Student: The target is lysozyme: MRLTKEGIELMKEFEGLRLDAYQDVAGVWTIGHGNTYYEDGSKVKQGDRISKARSEKLFINIVEGFAEGVRGAILQPIGAKPFSALVSFAYNVGLQNFRDSTLLKKVNINPEDPSIRSEFMRWNKAGGKVWDGLTRRRKAEANLYFDE

The starting design is a 76-residue minibinder: MKRKRVFIFEARLNPYTPSSRRMMGEILKKEFGMTPEQIKALLQSPLNGERYFTFRDPKGNLFQFDFESMSIYKLQ

Here is the predicted structure of the unmutated complex.
């Protein structure tokens, strides 16, 4: 199972792009599509700048780590687009939440189950309230899963 | 004596990505009136290996964020 270009582009859209280092809401020096470390393990620092091409390479390296966790949880091979949708989901909610999800359970029973769409869509809340940003992301992920 | 904790809130987002942290910050501001400084301190906790973050809302109510369950509890 491999990530598609469409899946990587979808995640990049939701993560955004900053070529100059900035501090995120936790005060962590961040660059590119959300990297806080470089390939050699060194930390992002104030004043750092990278190219768009390097940012994409750094992002793919992080996402492949999540992809490996998703592969380990899937009991039968699925297509690249469904796989990429699940990787995007796990990246946003965390691998443990993905492992415990009814979404994953349904994928493992029947990856073509149409109710998988509603399992994506129900992950749009925090504190019992719907958040528009989560709804948009879950909809895009469900559409990718079903090649729409 | 241990404080009792009452489940209030769940935020199932990855605390290790900047985009999810940004959304967590917006949720915390809206739901608890947290200041940018409180939000920063809370979001640093899991990055420093800390499981818990305790905070007060503007009314003085005491809360605990538990990063193992990604949930907020009211402390009594």
């Amino acid at each position: 199972m491999r990530l598609t270009k469409e899946g990587i582009e979808l995640m990049k859209e939701f993560e955004g792009l900053r070529l100059d280092a900035y501090q995120d809401v936790a005060g962590v020096w961040t660059i590119g599509h959300g990297n806080t470390y470089y390939e050699d393990g060194s930390k992002v620092k104030q004043g750092d700048r990278i190219s768009k091409a390097r940012s994409e390479k750094l992002f793919i390296n992080i996402v492949e780590g999540f992809a490996e966790g998703v592969r380990g949880a899937i009991l039968q091979p699925i297509g690249a687009k469904p796989f990429s949708a699940l990787v995007s989901f796990a990246y946003n909610v965390g691998l443990q939440n993905f492992r415990d999800s009814t979404l994953l359970k349904k994928v493992n029973i029947n990856p073509e189950d149409p109710s998988i769409r509603s399992e994506f869509m129900r992950w749009n809340k925090a504190g019992g309230k719907v958040w528009d940003g989560l709804t948009r992301r879950r909809k895009a992920e469900a559409n990718l899963y079903f090649d729409e | 004596m241990k404080r009792k904790r009452v489940f209030i809130f769940e935020a199932r987002l990855n605390p290790y990505t900047p985009s999810s942290r940004r959304m967590m910050g917006e949720i915390l501001k809206k739901e608890f009136g947290m200041t940018p400084e409180q939000i920063k301190a809370l979001l640093q906790s899991p990055l420093n290996g800390e499981r818990y973050f305790t905070f007060r809302d503007p009314k003085g109510n005491l809360f605990q964020f538990d990063f193992e369950s990604m949930s907020i509890y009211k402390l009594q």

How does it sit?

Tutor: The structures and binding outcomes here are all computed predictions, not measurements. The binder's first strand and the following loop lie along target Ala126 and Gly127, and the loop continues past target Tyr91 and Asn92. Its first helix reaches target Glu15, Asp24, Lys129 and Trp131, while its second rests against target Val25 and Ala26.

Student: Which way does affinity move with E10L, A11I and N14A?

Tutor: Downward, in the prediction. Binder Leu10 meets target Trp123 but loses Glu10's backbone hydrogen bond to target Gly127, and Ile11 only grazes the surface. Ala14 gives up Asn14's hydrogen bonds to target Tyr91 and Asn92. The whole binder shifts, and no single mutation can be blamed.

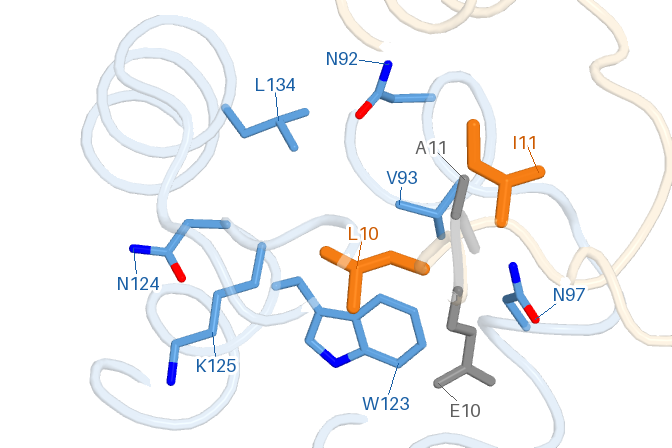
E10L and A11I near target Asn92, Asn97 and Trp123, with the old binder laid onto the new pose, old side chains gray, new ones orange and target residues blue. The close-ups each come from a single predicted structure, whose polar contacts are dashed; the text goes by what most predictions agree on, which may be fewer bonds.

Student: What is your verdict on E31K?

Tutor: Unfavourable; predicted binding falls. Binder Glu31, in the first helix, forms a salt bridge with target Lys129. Lysine loses that pairing and only brushes target Gly127, probably because like charges repel.

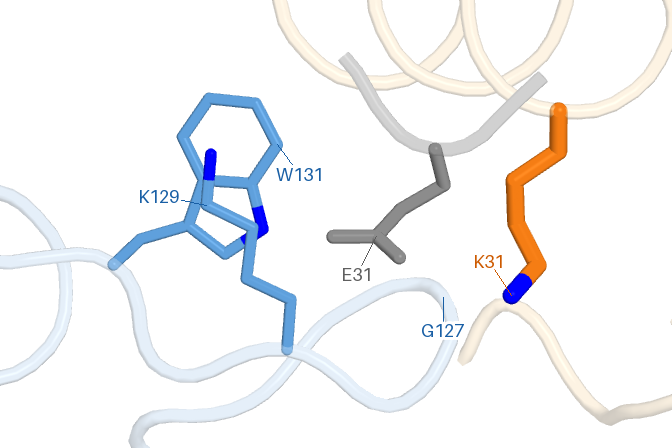
E31K with target Gly127, Lys129 and Trp131.

Student: Should R12F, E31R and L43G go into affinity maturation?

Tutor: No; together they are predicted to undermine binding. Binder Phe12 loses Arg12's contact with target Asn97 and Trp123, and Arg31 loses the salt bridge. In the second helix, Gly43 has no side chain to replace Leu43 against target Val25 and Ala26. Any of these losses could contribute.

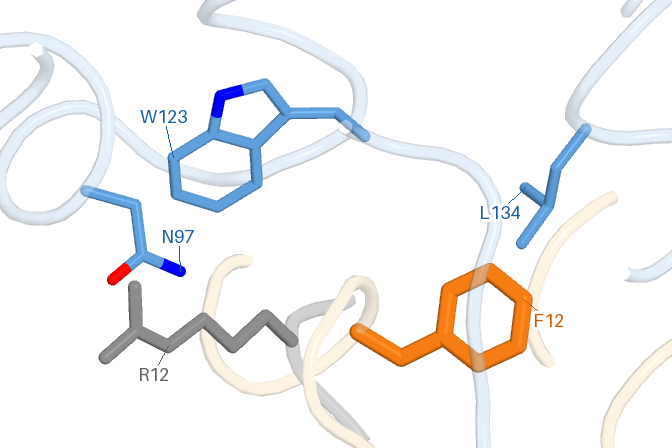
R12F with target Asn97, Trp123 and Leu134.

Student: Do S20A, M23D and G25A reduce binding?

Tutor: Yes, as modelled. All lie in the binder's first helix. Ala20 drops Ser20's hydrogen bonds to target Asn92, and Ala25 just reaches target Val25. Met23 lies against target Gly133 and Leu134, whereas the shorter Asp23 hardly meets Leu134. Their effects cannot be separated here.

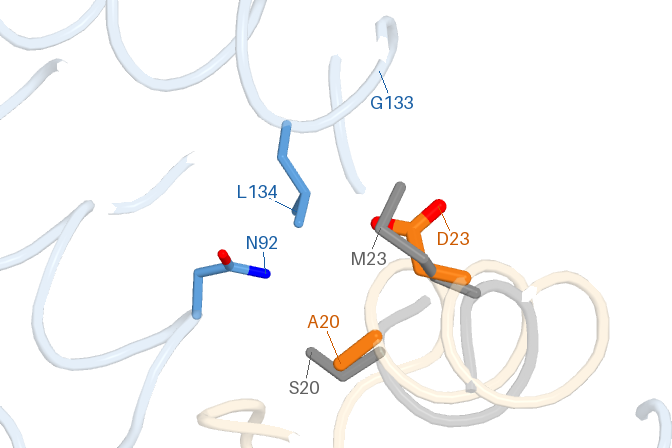
M23D and S20A with target Asn92, Gly133 and Leu134.

Student: Does L13F improve binding?

Tutor: No, predicted binding worsens. Binder Leu13, in the loop, lightly touches target Asn92, Val93, Asn97 and Leu134. Phenylalanine grazes only Val93 and Asn97, and binder Ser20 loses a hydrogen bond to Asn92. The bulkier ring may nudge its neighbours out of place.

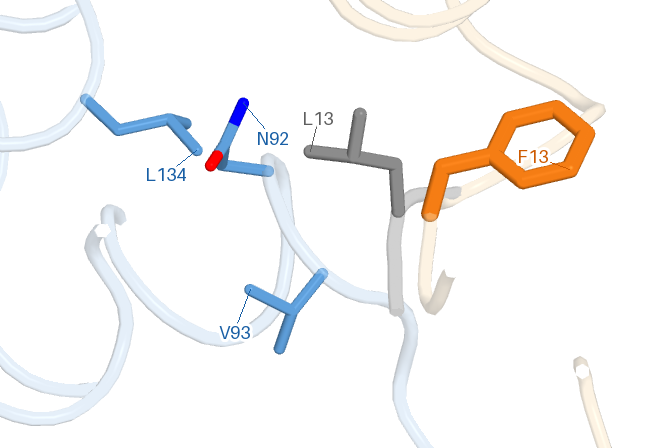
L13F with target Asn92, Val93 and Leu134.

Student: Where does affinity go with S19Q and E31I?

Tutor: It is expected to fall. Binder Ser19 hydrogen-bonds to target Glu15; Gln19 holds that residue through its backbone and also reaches target Phe14 and Arg137. Ile31 trades the salt bridge for contact with target Gly127, a loss that may outweigh those gains.

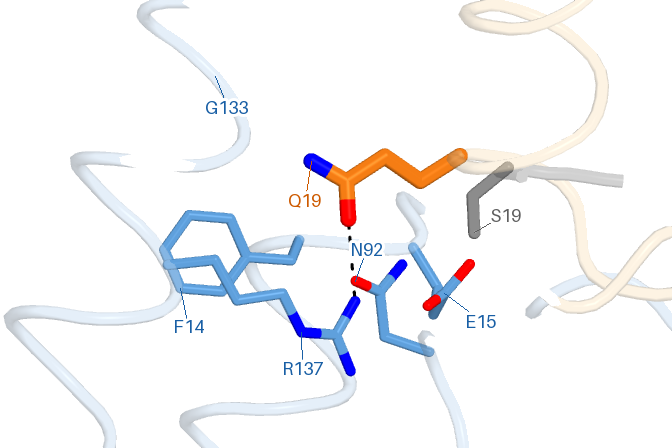
S19Q with target Phe14, Glu15 and Arg137.

Student: How would you judge E26P with I27M?

Tutor: Unfavourably; modelled binding drops. Binder position 26 skims target Trp131 either way, but proline tends to disrupt a helix. Ile27 sits against target Ala126 and Trp131, while Met27 exchanges the tryptophan for Gly127. Either change could be responsible.

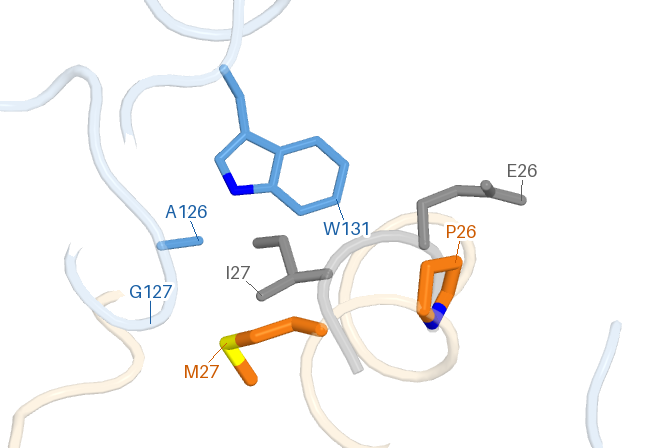
I27M and E26P with target Ala126, Gly127 and Trp131.

Student: Do A11K, R12L and E26N belong in a maturation round?

Tutor: No; they seem to weaken predicted binding. Binder Lys11 gains a backbone hydrogen bond to target Asn97. Leu12 leaves Asn97, keeps target Trp123 and adds Asn124 and Lys125, while Asn26 loses the faint touch on target Trp131. These mixed changes don't clearly explain the decline.

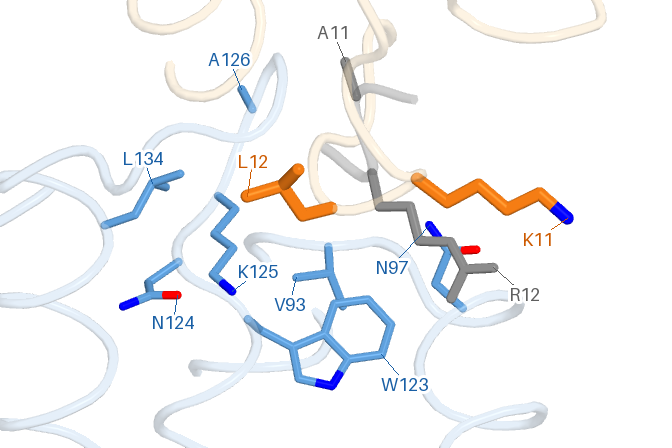
R12L and A11K with target Asn97, Trp123, Asn124 and Lys125.

Student: Do P18L, M23E and G25A reduce binding?

Tutor: No, they are predicted to increase it, making this the best design so far. Binder Leu18 keeps Pro18's contact with target Gly34 but leaves Thr30. Glu23 stays against target Leu134 and hydrogen-bonds to Asn92, plausibly because it reaches further than aspartate. Ala25 settles against target Val25, and binder Ser19 gains a hydrogen bond to target Arg137. The credit belongs to the set, which carries forward.

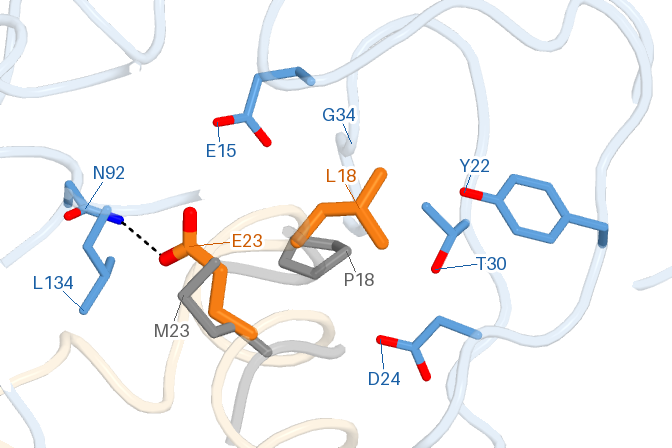
P18L and M23E with target Thr30, Gly34, Asn92 and Leu134.

Student: Does E23K improve on that design?

Tutor: No, predicted binding is far worse, and the binder cannot be placed reliably. Binder Glu23's hydrogen bond to target Asn92 may be important, and a positive charge may be unwelcome near target Arg137.

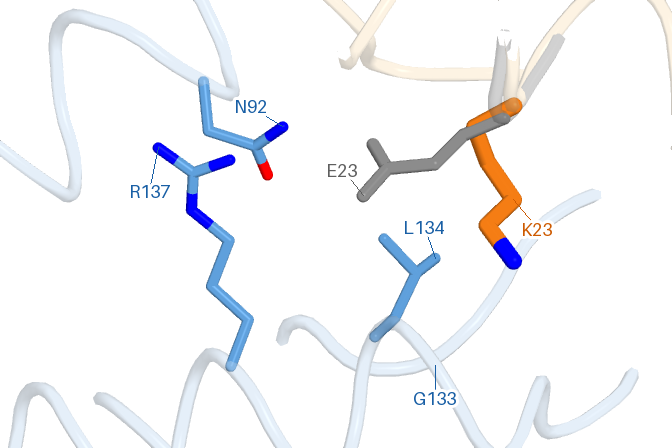
E23K with target Asn92, Leu134 and Arg137.

Student: Which direction does affinity take with S20G?

Tutor: Downward, by prediction. Binder Gly20 loses serine's hydrogen bonds to target Asn92, and binder Thr17 loses its bond to the backbone of target Tyr91. The cause could be the missing bonds or glycine's flexibility loosening the helix.

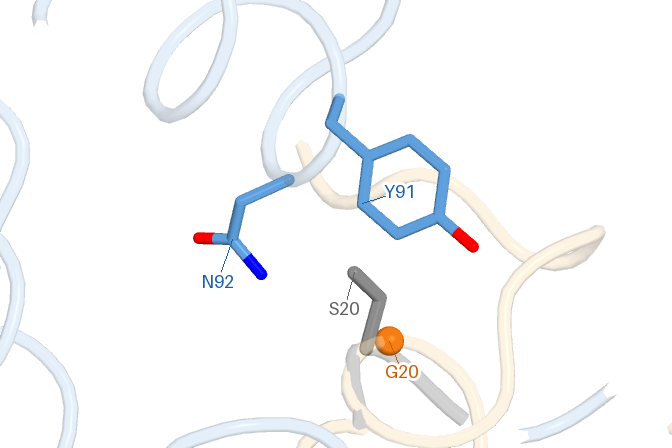
S20G with target Tyr91 and Asn92.

Student: What verdict would you give M24A?

Tutor: Favourable; predicted binding rises, and this becomes the best design so far. Neither residue at this first-helix position holds the target. The binder's strand rearranges, with Phe7 and Ile8 taking over target Gly127 from Phe9 and Glu10. Similar rearrangements appear in weaker designs, so the contacts leave the gain unexplained.

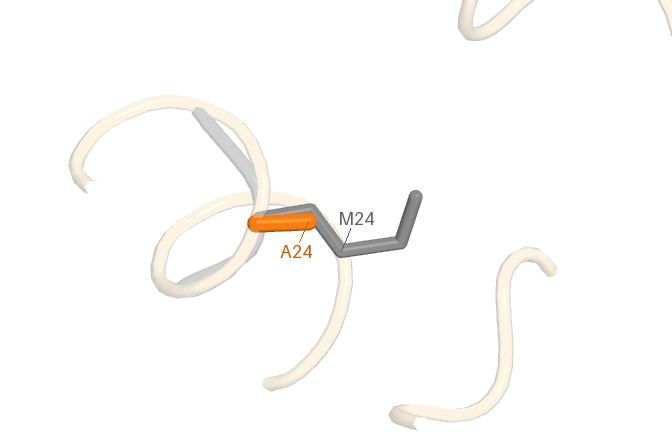
M24A, with no target residue close enough to draw.

Student: Should I8D, L13A and K40R go forward for maturation?

Tutor: No; they are predicted to undermine binding severely, leaving no dependable pose. Beforehand, binder Ile8 makes a backbone hydrogen bond to target Gly127, Leu13 grazes target Val93, and Lys40 lies against target Ala26 and Gly27. Removing hydrophobic side chains from the strand and loop might unsettle the fold, but the cause is unresolved.

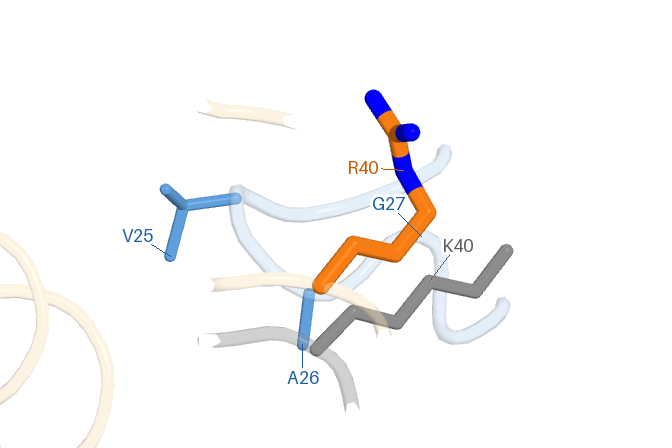
K40R with target Val25, Ala26 and Gly27.

Student: Do F9H and R22E reduce binding?

Tutor: Yes, sharply in the prediction, and the binder's placement becomes uncertain. Binder Phe9 rests on target Ala126, and Arg22 hydrogen-bonds to the backbone of target Glu15. Histidine is more polar than phenylalanine, and glutamate cannot donate that bond and brings negative charge near Glu15. Either could matter.

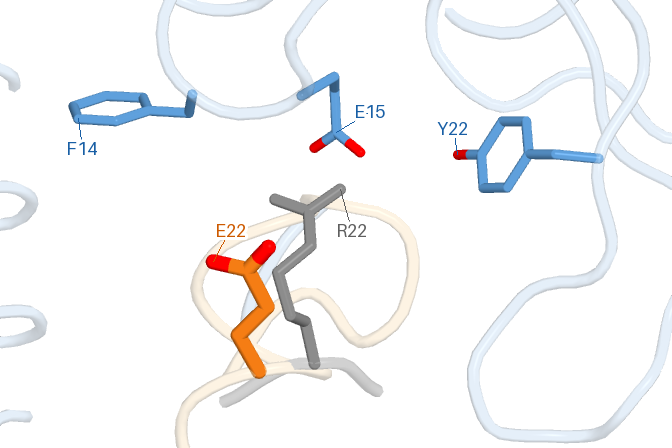
R22E with target Phe14, Glu15 and Tyr22, the variant laid onto the earlier design's pose.

Student: Does K4E improve binding?

Tutor: No, it is predicted to be roughly neutral, and is not kept. Neither lysine nor glutamate at this binder strand position makes lasting contact with the target, which probably explains the tolerance.

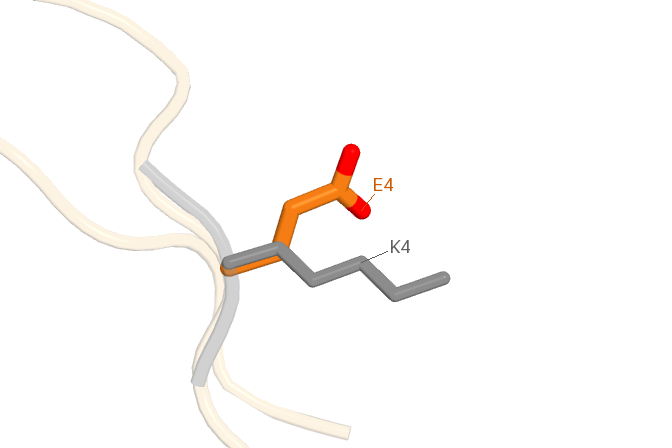
K4E, with no target residue near enough to show.

Student: Which way does affinity move with S20A and P46A?

Tutor: Upward, as modelled, giving the best design so far. Binder Ala20 gives up the hydrogen bonds to target Asn92, and position 46, in the second helix, stays clear of the target. Alanine favours helices, so both mutations may steady the binder, though neither is isolated. Serine's bonds look dispensable here, which suggests that glycine's problem is flexibility.

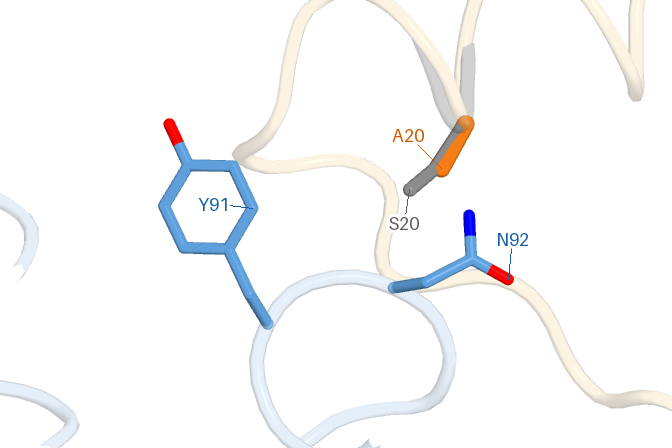
S20A with target Tyr91 and Asn92.

Student: What is your verdict on E10I with R21K?

Tutor: Very unfavourable; predicted binding falls steeply. In the best design so far, binder Glu10 hydrogen-bonds to the target backbone from Lys125 through Gly128. Ile10 loses that network and only skims target Trp123 and Lys125. Lys21 preserves Arg21's salt bridge to target Asp24, so position 10 is the likelier cause.

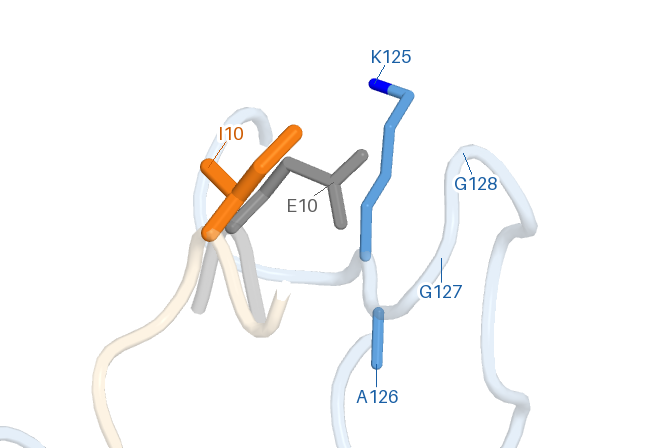
E10I with target Lys125, Ala126, Gly127 and Gly128.

Student: Which design is best overall?

Tutor: The one carrying P18L, S20A, M23E, M24A, G25A and P46A. It has a confidently modelled interface and is predicted to bind far better than the start: MKRKRVFIFEARLNPYTLSARREAAEILKKEFGMTPEQIKALLQSALNGERYFTFRDPKGNLFQFDFESMSIYKLQ

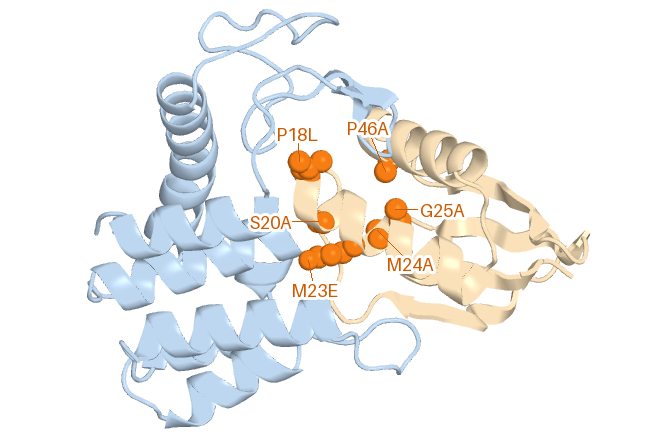
The final complex, with the target pale blue, the binder pale orange and side chains that differ from the start as orange spheres.

Student: So what does this target want from a binder?

Tutor: The predictions favour a binder strand and loop that follow the target backbone from Lys125 to Gly128, using Phe7 and Phe9 for packing and Glu10 for hydrogen bonds. They favour glutamate at binder 23 beside target Asn92 and at binder 31 opposite target Lys129, plus a positive side chain at binder 21 for target Asp24.

Binder Asn14, Ser19 and Arg22 supply hydrogen bonds around target Asn92 and Glu15. Ile27 and Leu43 provide hydrophobic contact with target Trp131 and Val25, and Arg12 lies against target Trp123, though these roles are not tested singly. Alanine appears to suit helix positions 20, 24, 25 and 46, with only 24 isolated.

The predictions argue against lysine at binder 23 or 31, glycine at 20, phenylalanine at 13 and, less certainly, a hydrophobic replacement for Glu10.